Side-chain preferences of an antibody Fv modelled against acyl carrier protein

A phenylalanine on a strand, set between two glutamates, was the most distinctive residue of the site studied here. The target was an acyl carrier protein from Gammaproteobacteria, possibly a single domain of it, and the binder was an antibody Fv. All structures and effects described came from prediction rather than measurement, and may not reflect real binding.

Target sequence: MEKYSIAQQALLAEVGRILDEPDIRPTDHFIELGGNSMLALQVASMLKEQQIEINVAQLLGDRLENVFIEFTETQLESCE

Starting Fv: VH: EVKLHQSGAELVNPGASVKISCKAPGYLFNMIINEWVKQRPGHGLEWIGEISEQFDATNYNEKFKDKATFTADTSSNTAYMQLSSLTSDDSAVYYCAKRYPKYWGQGTTVTVSS VL: DIELTQSPSSMYASLGERVTITCKASQDVKKYLNWFQQKPGKSPKTLIYHATKLKDGVPSRFSGSGSGQDYSLIISSLEFEDMGIYYCLQVSRVPFTFGGGTKLELK

This is the structural model for those sequences.
Amino acid sequence: MEKYSIAQQALLAEVGRILDEPDIRPTDHFIELGGNSMLALQVASMLKEQQIEINVAQLLGDRLENVFIEFTETQLESCE
Amino acid sequence: EVKLHQSGAELVNPGASVKISCKAPGYLFNMIINEWVKQRPGHGLEWIGEISEQFDATNYNEKFKDKATFTADTSSNTAYMQLSSLTSDDSAVYYCAKRYPKYWGQGTTVTVSS
Amino acid sequence: DIELTQSPSSMYASLGERVTITCKASQDVKKYLNWFQQKPGKSPKTLIYHATKLKDGVPSRFSGSGSGQDYSLIISSLEFEDMGIYYCLQVSRVPFTFGGGTKLELK
């Protein structure tokens, strides 16, 4: 984990929590850990509450370390 | 263009400490992870580390783990970096940044007198 | 640590010219590569993130490409305001690391 950013660690922690899996590795695949499309949406929903957005297709099809993490840009709208 | 606001320039003696602040405009909720960067002529750009109070996490470049200490105050959307035991090698411009980074501060020049 | 090698270290180009700057990583960075511009005395300005994504407000003449270890920043038609120093930055693994920079000057 010391090689991975705070944002990547947050993703791994949420996956571990949702799957009840204490031994998550960044090189693991979500599906191989017992994930499915419903659990992937749950991971994405929980991360969005923490202002993190992920690509669900990447979560389902790529190694956890390769899932692109973006931050929510919610902010005050312009008066114009 | 959105800019992060950093505290002003510092002229300090060797062995002292300085604390640099970095505040995002109040309308940006996506400033939850703060990055810190050092720039010196001849040494390029170096990542010092990152902090998130929201995730209760810090991540230091090993080169700076005994030099820099990060804190943050999410309620004021402000991050801090303290540099300790200053030497001439610490004279640099220090930037804060957020996301990827996508947003940068204006920089804080620290000059350590000889 | 992941090393980023930028090429060229400096260059001259004419207005309207297509400019390509490259960044080679010592290992696969999985498109976790950003490009930013810095003008003298100014703070950095991010242009491209995640290898190919254009930051809002950046002119469309800027684009990024690449994957794995090999990445490029492209300016399709050089403008006067594009003079400055360009850096790549990998955010795939900590410590995040920067390329050495490419100074772009008007011919």

Antibody residues carry the prefix H: or L: for the heavy or light chain and are numbered sequentially along each; unprefixed residues belong to the target. The phenylalanine, Phe71, initially met CDR-H1 and CDR-H3, while CDR-H2 covered the helix bearing Ile6 and CDR-L3 followed the loop from Lys3 to Ser5. Each round was compared with the parent sequence, the best design up to that point.

The first round introduced H:R99S/H:Y100G in CDR-H3. H:Arg99 had rested against Phe71 and formed a salt bridge with Glu73, and H:Tyr100 had hydrogen-bonded to the backbone of Ile69. In the model, the pair likely favored complex formation, and it became the parent sequence. The serine still met Phe71 and the glycine only grazed it. Since both polar interactions were lost, the gain may have come from relieving crowding beside the strand.

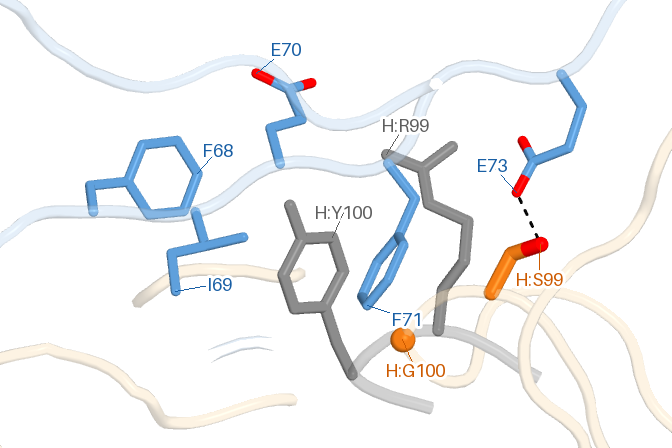
H:R99S/H:Y100G near Ile69, Phe71 and Glu73, with old side chains in gray, new ones in orange and target residues in blue. The close-ups each come from a single predicted structure, whose polar contacts are dashed; the description keeps to bonds found in a majority of the models.

Round two tested H:L28S in CDR-H1, where the leucine had only brushed Gln75. The mutation appeared to have no effect on predicted binding and was not kept. The serine made similarly faint contact with Leu76, suggesting that this position contributed little in that pose.

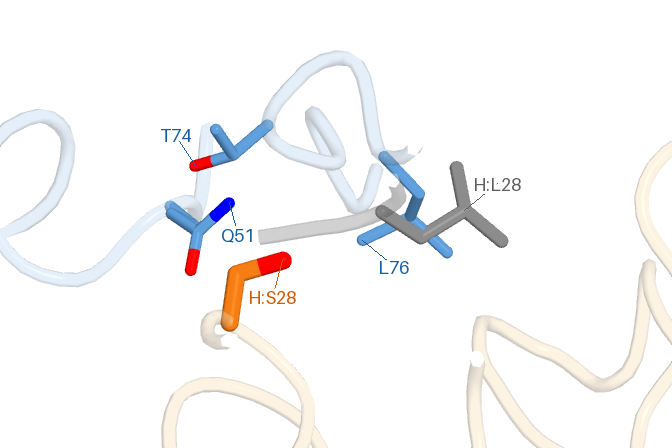
H:L28S near Thr74 and Leu76, with the old binder laid onto the new pose.

In round three, H:I33P replaced a CDR-H1 isoleucine that touched Ile6, Ala7 and Phe71. What happened to predicted binding was that it fell sharply. Proline reached Ile6 and Phe71 but not Ala7, and neighboring contacts around Gln50 and Gln51 rearranged. A branched hydrophobic side chain probably bridged helix and strand better, and proline may also have distorted the backbone.

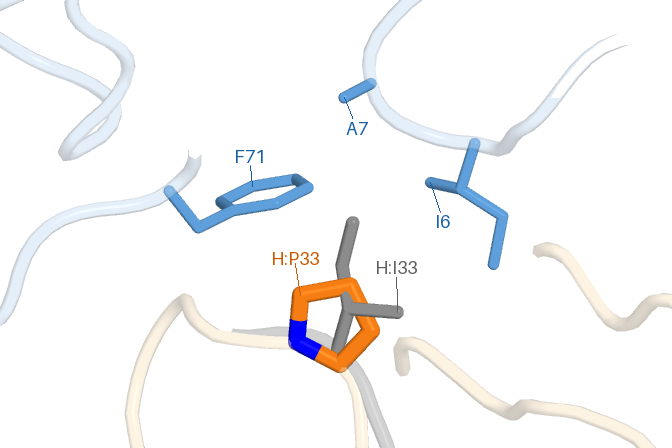
H:I33P beside Ile6, Ala7 and Phe71.

Round four examined L:V94M in CDR-L3. The valine had lain along Lys3, Tyr4 and Ser5, sharing a main-chain hydrogen bond with Lys3. Predicted affinity for the variant went down. Methionine preserved that bond but lost Ser5, and L:Ser92 lost its backbone hydrogen bond to Gln8. The longer side chain presumably fitted less closely against the target loop.

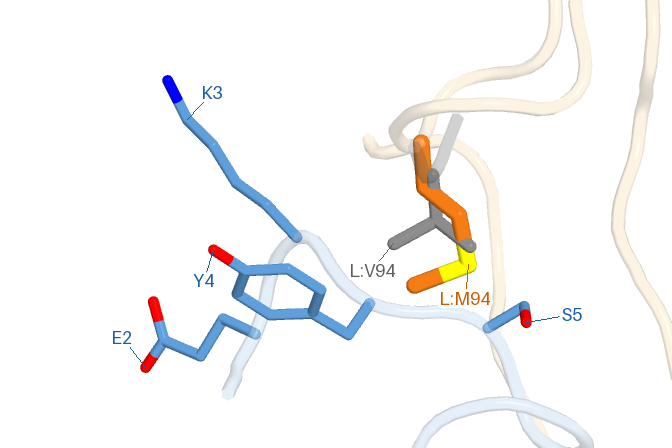
L:V94M beside Lys3, Tyr4 and Ser5.

Round five combined H:F55Y/H:A57L in CDR-H2. H:Phe55 had contacted Ile6, Ala10, Gln50 and Ile52, whereas H:Ala57 had reached only Ile6. The combination was likely an improvement in the model and was carried forward. The pose shifted, with the tyrosine lying against Ala10 and hydrogen-bonding to Glu14, and the leucine spanning Ile6 and Gln9. A hydroxyl for the carboxylate and more nonpolar surface for the helix were both plausible benefits, although their shares could not be separated.

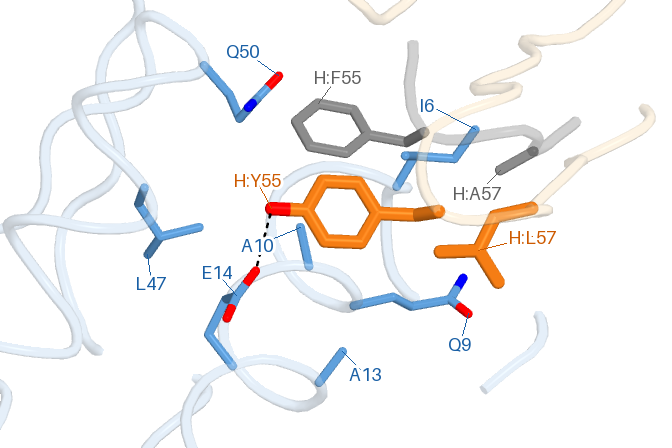
H:F55Y/H:A57L near Ile6, Gln9, Ala10 and Glu14.

Round six applied H:Y103H/L:Y49W. H:Tyr103, in CDR-H3, had hydrogen-bonded to Glu73 and the backbone of Thr74, while the framework residue L:Tyr49 had touched Glu70 and also hydrogen-bonded to Glu73. These mutations likely disfavored formation of the modelled complex. The histidine made no stable contact, and the tryptophan retained only Glu70. Removing both hydroxyls from around Glu73 was a reasonable explanation.

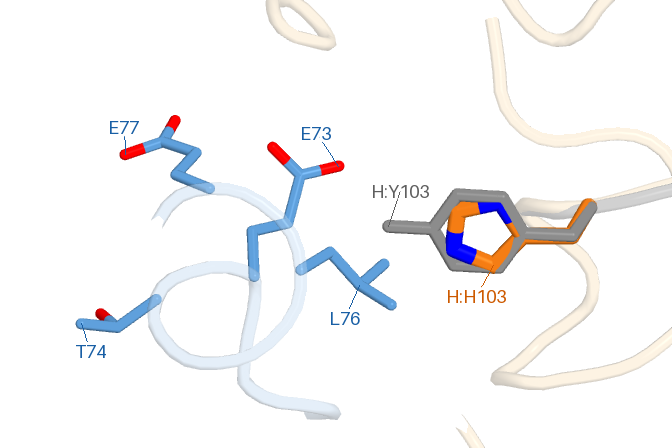
H:Y103H near Glu73, Thr74 and Glu77.

Round seven tried H:Y103V alone, at the same tyrosine that engaged Glu73 and Thr74. It appeared to impair predicted binding. Like histidine, valine found no lasting partner on the target. This single mutation supported a role for H:Tyr103 itself, probably because its length carried a hydrogen-bond donor out to the target loop.

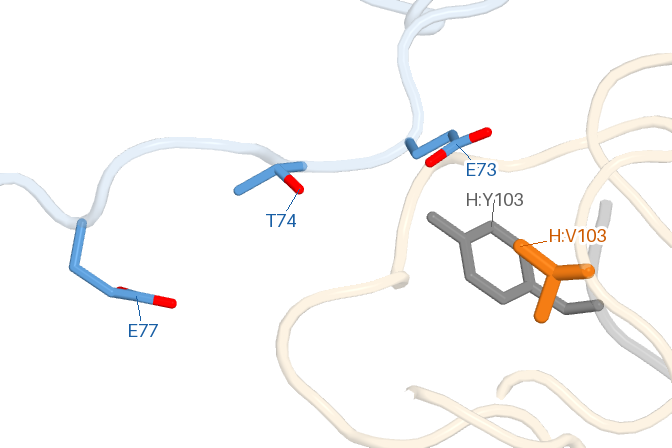
H:Y103V near Glu73, Thr74 and Glu77.

In round eight, H:S52T/H:Y55D altered a CDR-H2 serine adjoining Ile6 and the tyrosine that met Ala10 and Glu14. Predicted binding dropped steeply. The complex could not be modelled reliably, so no new contacts could be assigned. Aspartate might have repelled Glu14, and the extra methyl of threonine might have crowded Ile6.

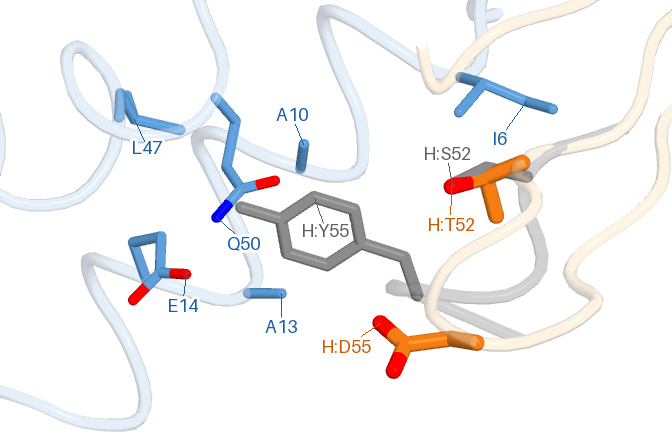
H:S52T/H:Y55D laid onto the earlier design's pose, near Ile6, Ala10 and Glu14.

Round nine tested H:Y55L/L:Y49L, replacing the tyrosines hydrogen-bonded to Glu14 and Glu73, respectively. Predicted affinity went down. H:Leu55 only skimmed Ile6 and Ala10, and L:Leu49 had no persistent contact. Hydrophobicity alone seemed insufficient beside these acidic residues, though either mutation could have accounted for the decline.

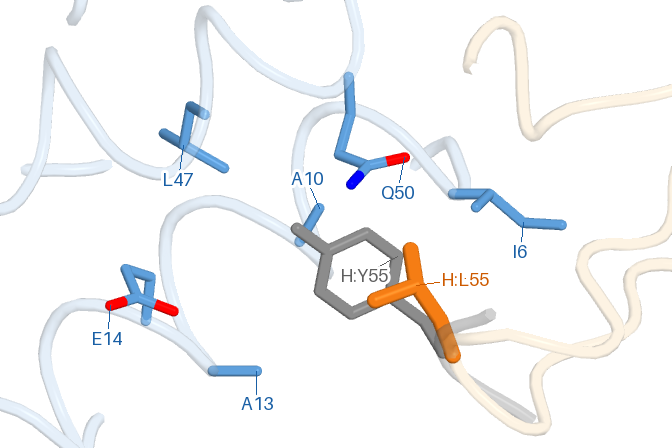
H:Y55L near Ile6, Ala10 and Glu14.

Round ten made H:S99G, at a serine that by then only grazed Phe71 and Thr72. This was likely an improvement in computed binding, and the variant became the parent sequence. Glycine itself hardly met Phe71, but H:Tyr27 gained contact with Glu77, and H:Lys102 and L:Tyr49 settled against Glu73. The benefit was probably indirect, with extra room or backbone freedom letting neighboring residues seat better.

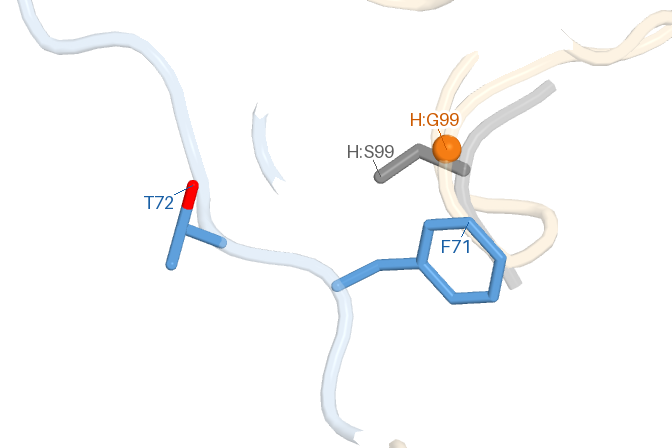
H:S99G beside Phe71 and Thr72.

Round eleven introduced H:M31K/L:S92N. The CDR-H1 methionine had rested on Gln51, and the CDR-L3 serine had been in slight contact with Gln8. According to the model, the pair likely disfavored complex formation strongly. The asparagine gained a backbone hydrogen bond to Gln8, but the lysine left Gln51 and merely brushed Glu49 and Gln50, while H:Asn30 lost its bond to Glu49. Disturbance of CDR-H1 was a possible cause, although neither mutation was tested alone.

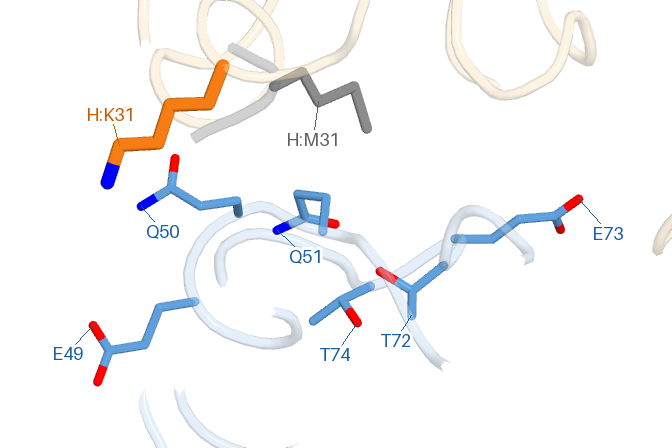
H:M31K near Glu49, Gln50 and Gln51.

Round twelve paired H:G99R/L:V94P, changing the glycine near Phe71 and the valine that contacted Lys3 and Ser5. The pair appeared to impair predicted binding severely. Arginine touched Phe71 and hydrogen-bonded to Gln51 and the Thr72 backbone, but L:Tyr49 lost its bond to Glu73. Proline stayed against the target loop yet, lacking an amide hydrogen, no longer formed the main-chain bond to Lys3. That loss and renewed bulk in CDR-H3 may together have outweighed the added contacts.

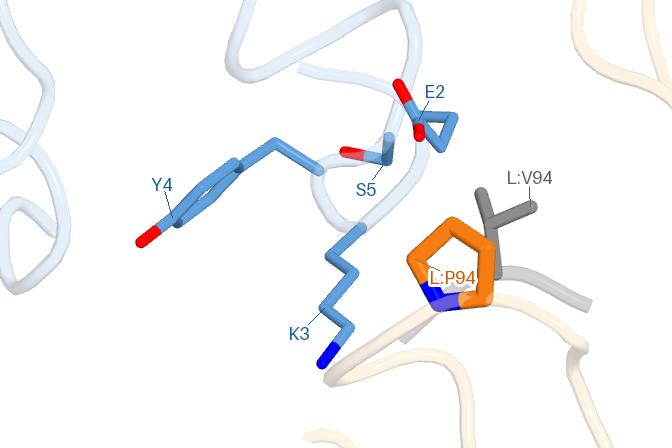
L:V94P beside Lys3, Tyr4 and Ser5.

In round thirteen, H:E50F/H:G100Q replaced the CDR-H2 glutamate that touched Ile6 and hydrogen-bonded to its backbone, along with a glycine at the edge of Phe71. Binding, as predicted, went far down, and no dependable pose emerged. Phenylalanine could not have supplied the hydrogen bond, and glutamine may have refilled space beside the strand, but both explanations remained conjectural.

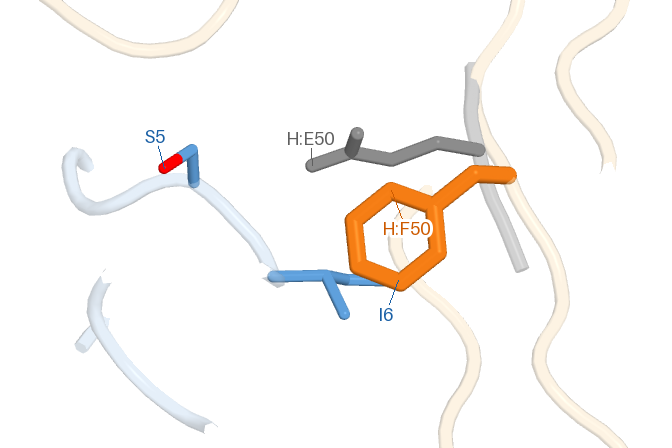
H:E50F laid onto the earlier design's pose, near Ser5 and Ile6.

Round fourteen examined H:N30T/H:Q54H. The CDR-H1 asparagine had hydrogen-bonded to the backbone of Glu49, and the CDR-H2 glutamine had lightly touched Gln50. Predicted affinity stayed about the same, so the parent sequence was retained. Threonine hydrogen-bonded to Gln51 instead, and histidine remained at the margin of Gln50. One polar contact had apparently substituted for another.

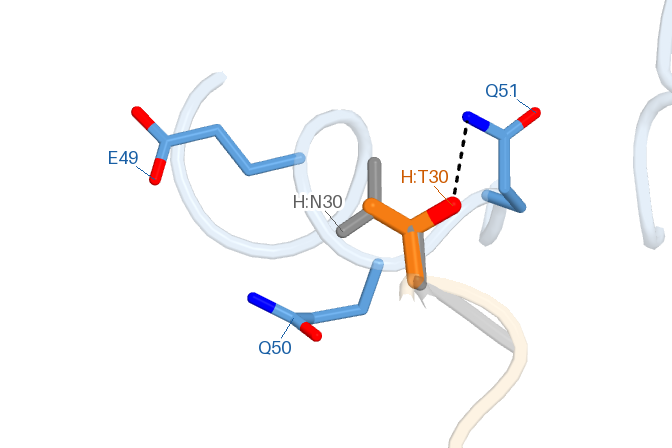
H:N30T near Glu49, Gln50 and Gln51.

Round fifteen isolated H:Q54H, at the glutamine bordering Gln50. It was likely a wash in the model and was not adopted. Histidine made equally little contact, consistent with a peripheral position that tolerated either polar side chain.

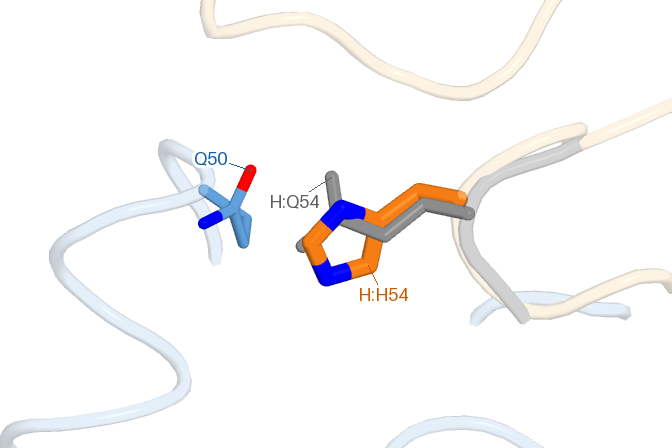
H:Q54H beside Gln50.

Round sixteen applied H:E50K/H:T58L in CDR-H2, where the glutamate bonded to the Ile6 backbone and the threonine scarcely reached Ile6. The computed result was that the pair likely disfavored complex formation by a wide margin. Again no trustworthy pose was obtained. A backbone amide at the start of a helix suits a carboxylate partner, and lysine, like phenylalanine, could not have accepted such a bond. The leucine may also have contributed.

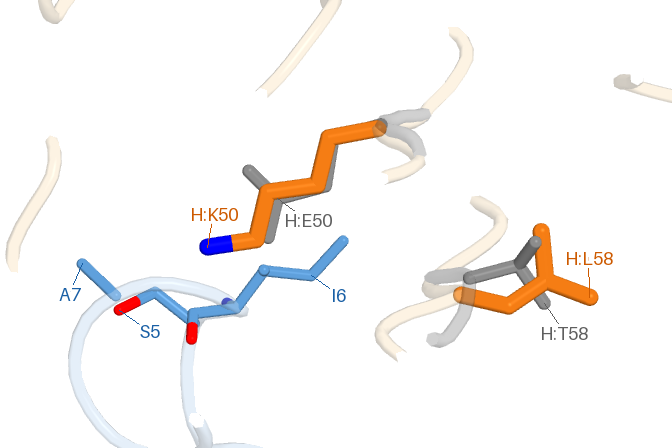
H:E50K/H:T58L laid onto the earlier design's pose, near Ser5, Ile6 and Ala7.

Round seventeen tested H:T58L/H:G99A, at residues in marginal contact with Ile6 and Phe71, respectively. The combination appeared to impair predicted binding greatly. Leucine remained peripheral and alanine pressed against Phe71, while H:Tyr55 lost packing with Ala13 and Glu14, and H:Tyr27 left Glu77. Even a methyl group at H:99 might have displaced the interface, but H:T58L had now occurred in two poor variants and could equally have been responsible.

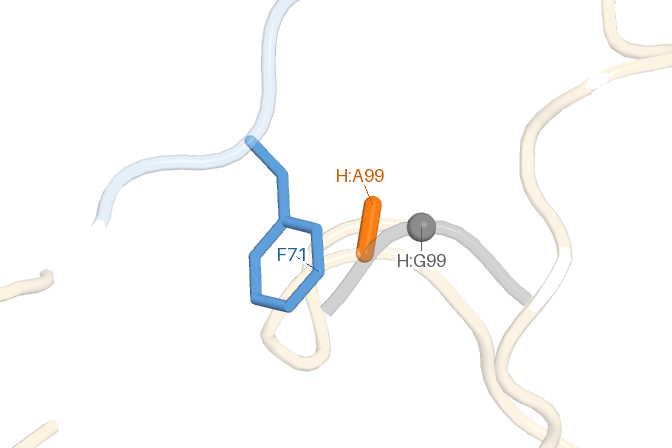
H:G99A beside Phe71.

In round eighteen, H:S52H/L:K55R changed the serine next to Ile6 and a CDR-L2 lysine that grazed Glu73. Predicted binding fell markedly. Histidine kept Ile6 and added a hydrogen bond to Gln50, whereas arginine made no consistent contact. H:Tyr55 lost Ala10, Ala13 and its bond to Glu14, suggesting that the larger residue at H:52 had pushed it off the helix, though a contribution from the arginine was not excluded.

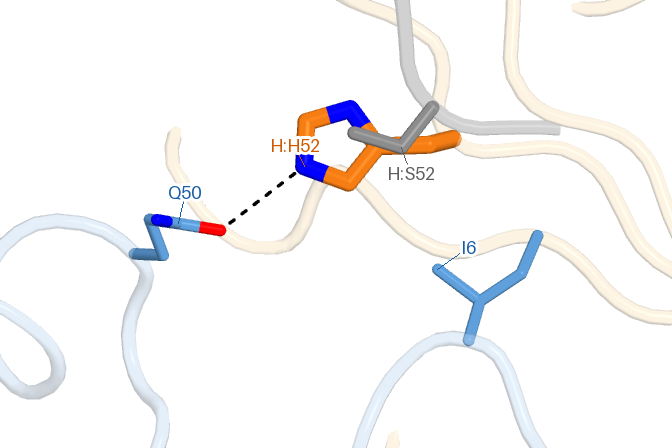
H:S52H near Ile6 and Gln50.

The best design was therefore that of round ten, carrying H:F55Y/H:A57L/H:R99G/H:Y100G. Its interface was modelled with confidence, and it was predicted to be far better than the starting Fv.

Final Fv: VH: EVKLHQSGAELVNPGASVKISCKAPGYLFNMIINEWVKQRPGHGLEWIGEISEQYDLTNYNEKFKDKATFTADTSSNTAYMQLSSLTSDDSAVYYCAKGGPKYWGQGTTVTVSS VL: DIELTQSPSSMYASLGERVTITCKASQDVKKYLNWFQQKPGKSPKTLIYHATKLKDGVPSRFSGSGSGQDYSLIISSLEFEDMGIYYCLQVSRVPFTFGGGTKLELK

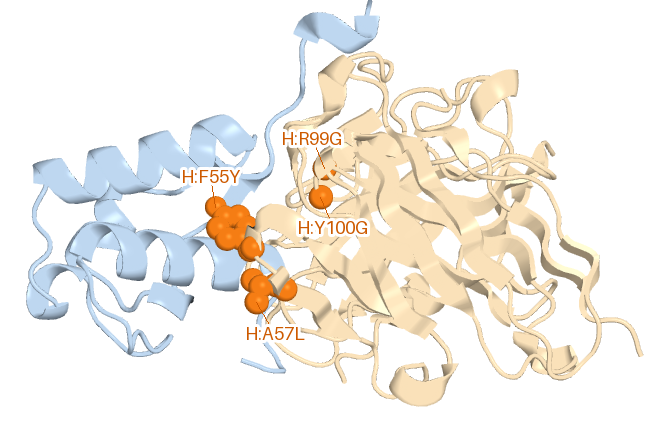
The whole final complex, with the target in pale blue, the binder in pale orange and side chains differing from the start as orange spheres.

Taken together, the predictions favored a branched hydrophobic residue at H:33 bridging Ile6, Ala7 and Phe71, with glycines at H:99 and H:100 leaving room beside the strand. Along the Ile6 helix, they favored glutamate at H:50 for the backbone, a small serine at H:52, leucine at H:57 and tyrosine at H:55 reaching Glu14. Around Glu73 and Thr74, the preferred residues were tyrosines at H:103 and L:49, and the Lys3 loop was best matched by a compact valine at L:94 with its main-chain bond intact. Of these preferences, only those at H:33, H:99, H:103 and L:94 were supported by single mutations; the rest were inferred from pairs. H:28, H:30 and H:54 tolerated the changes tried. The predictions argued against proline at H:33 or L:94, bulk near H:52 or H:99, and exchanging the hydrogen-bonding tyrosines or H:Glu50 for residues unable to reach or pair with the same target groups.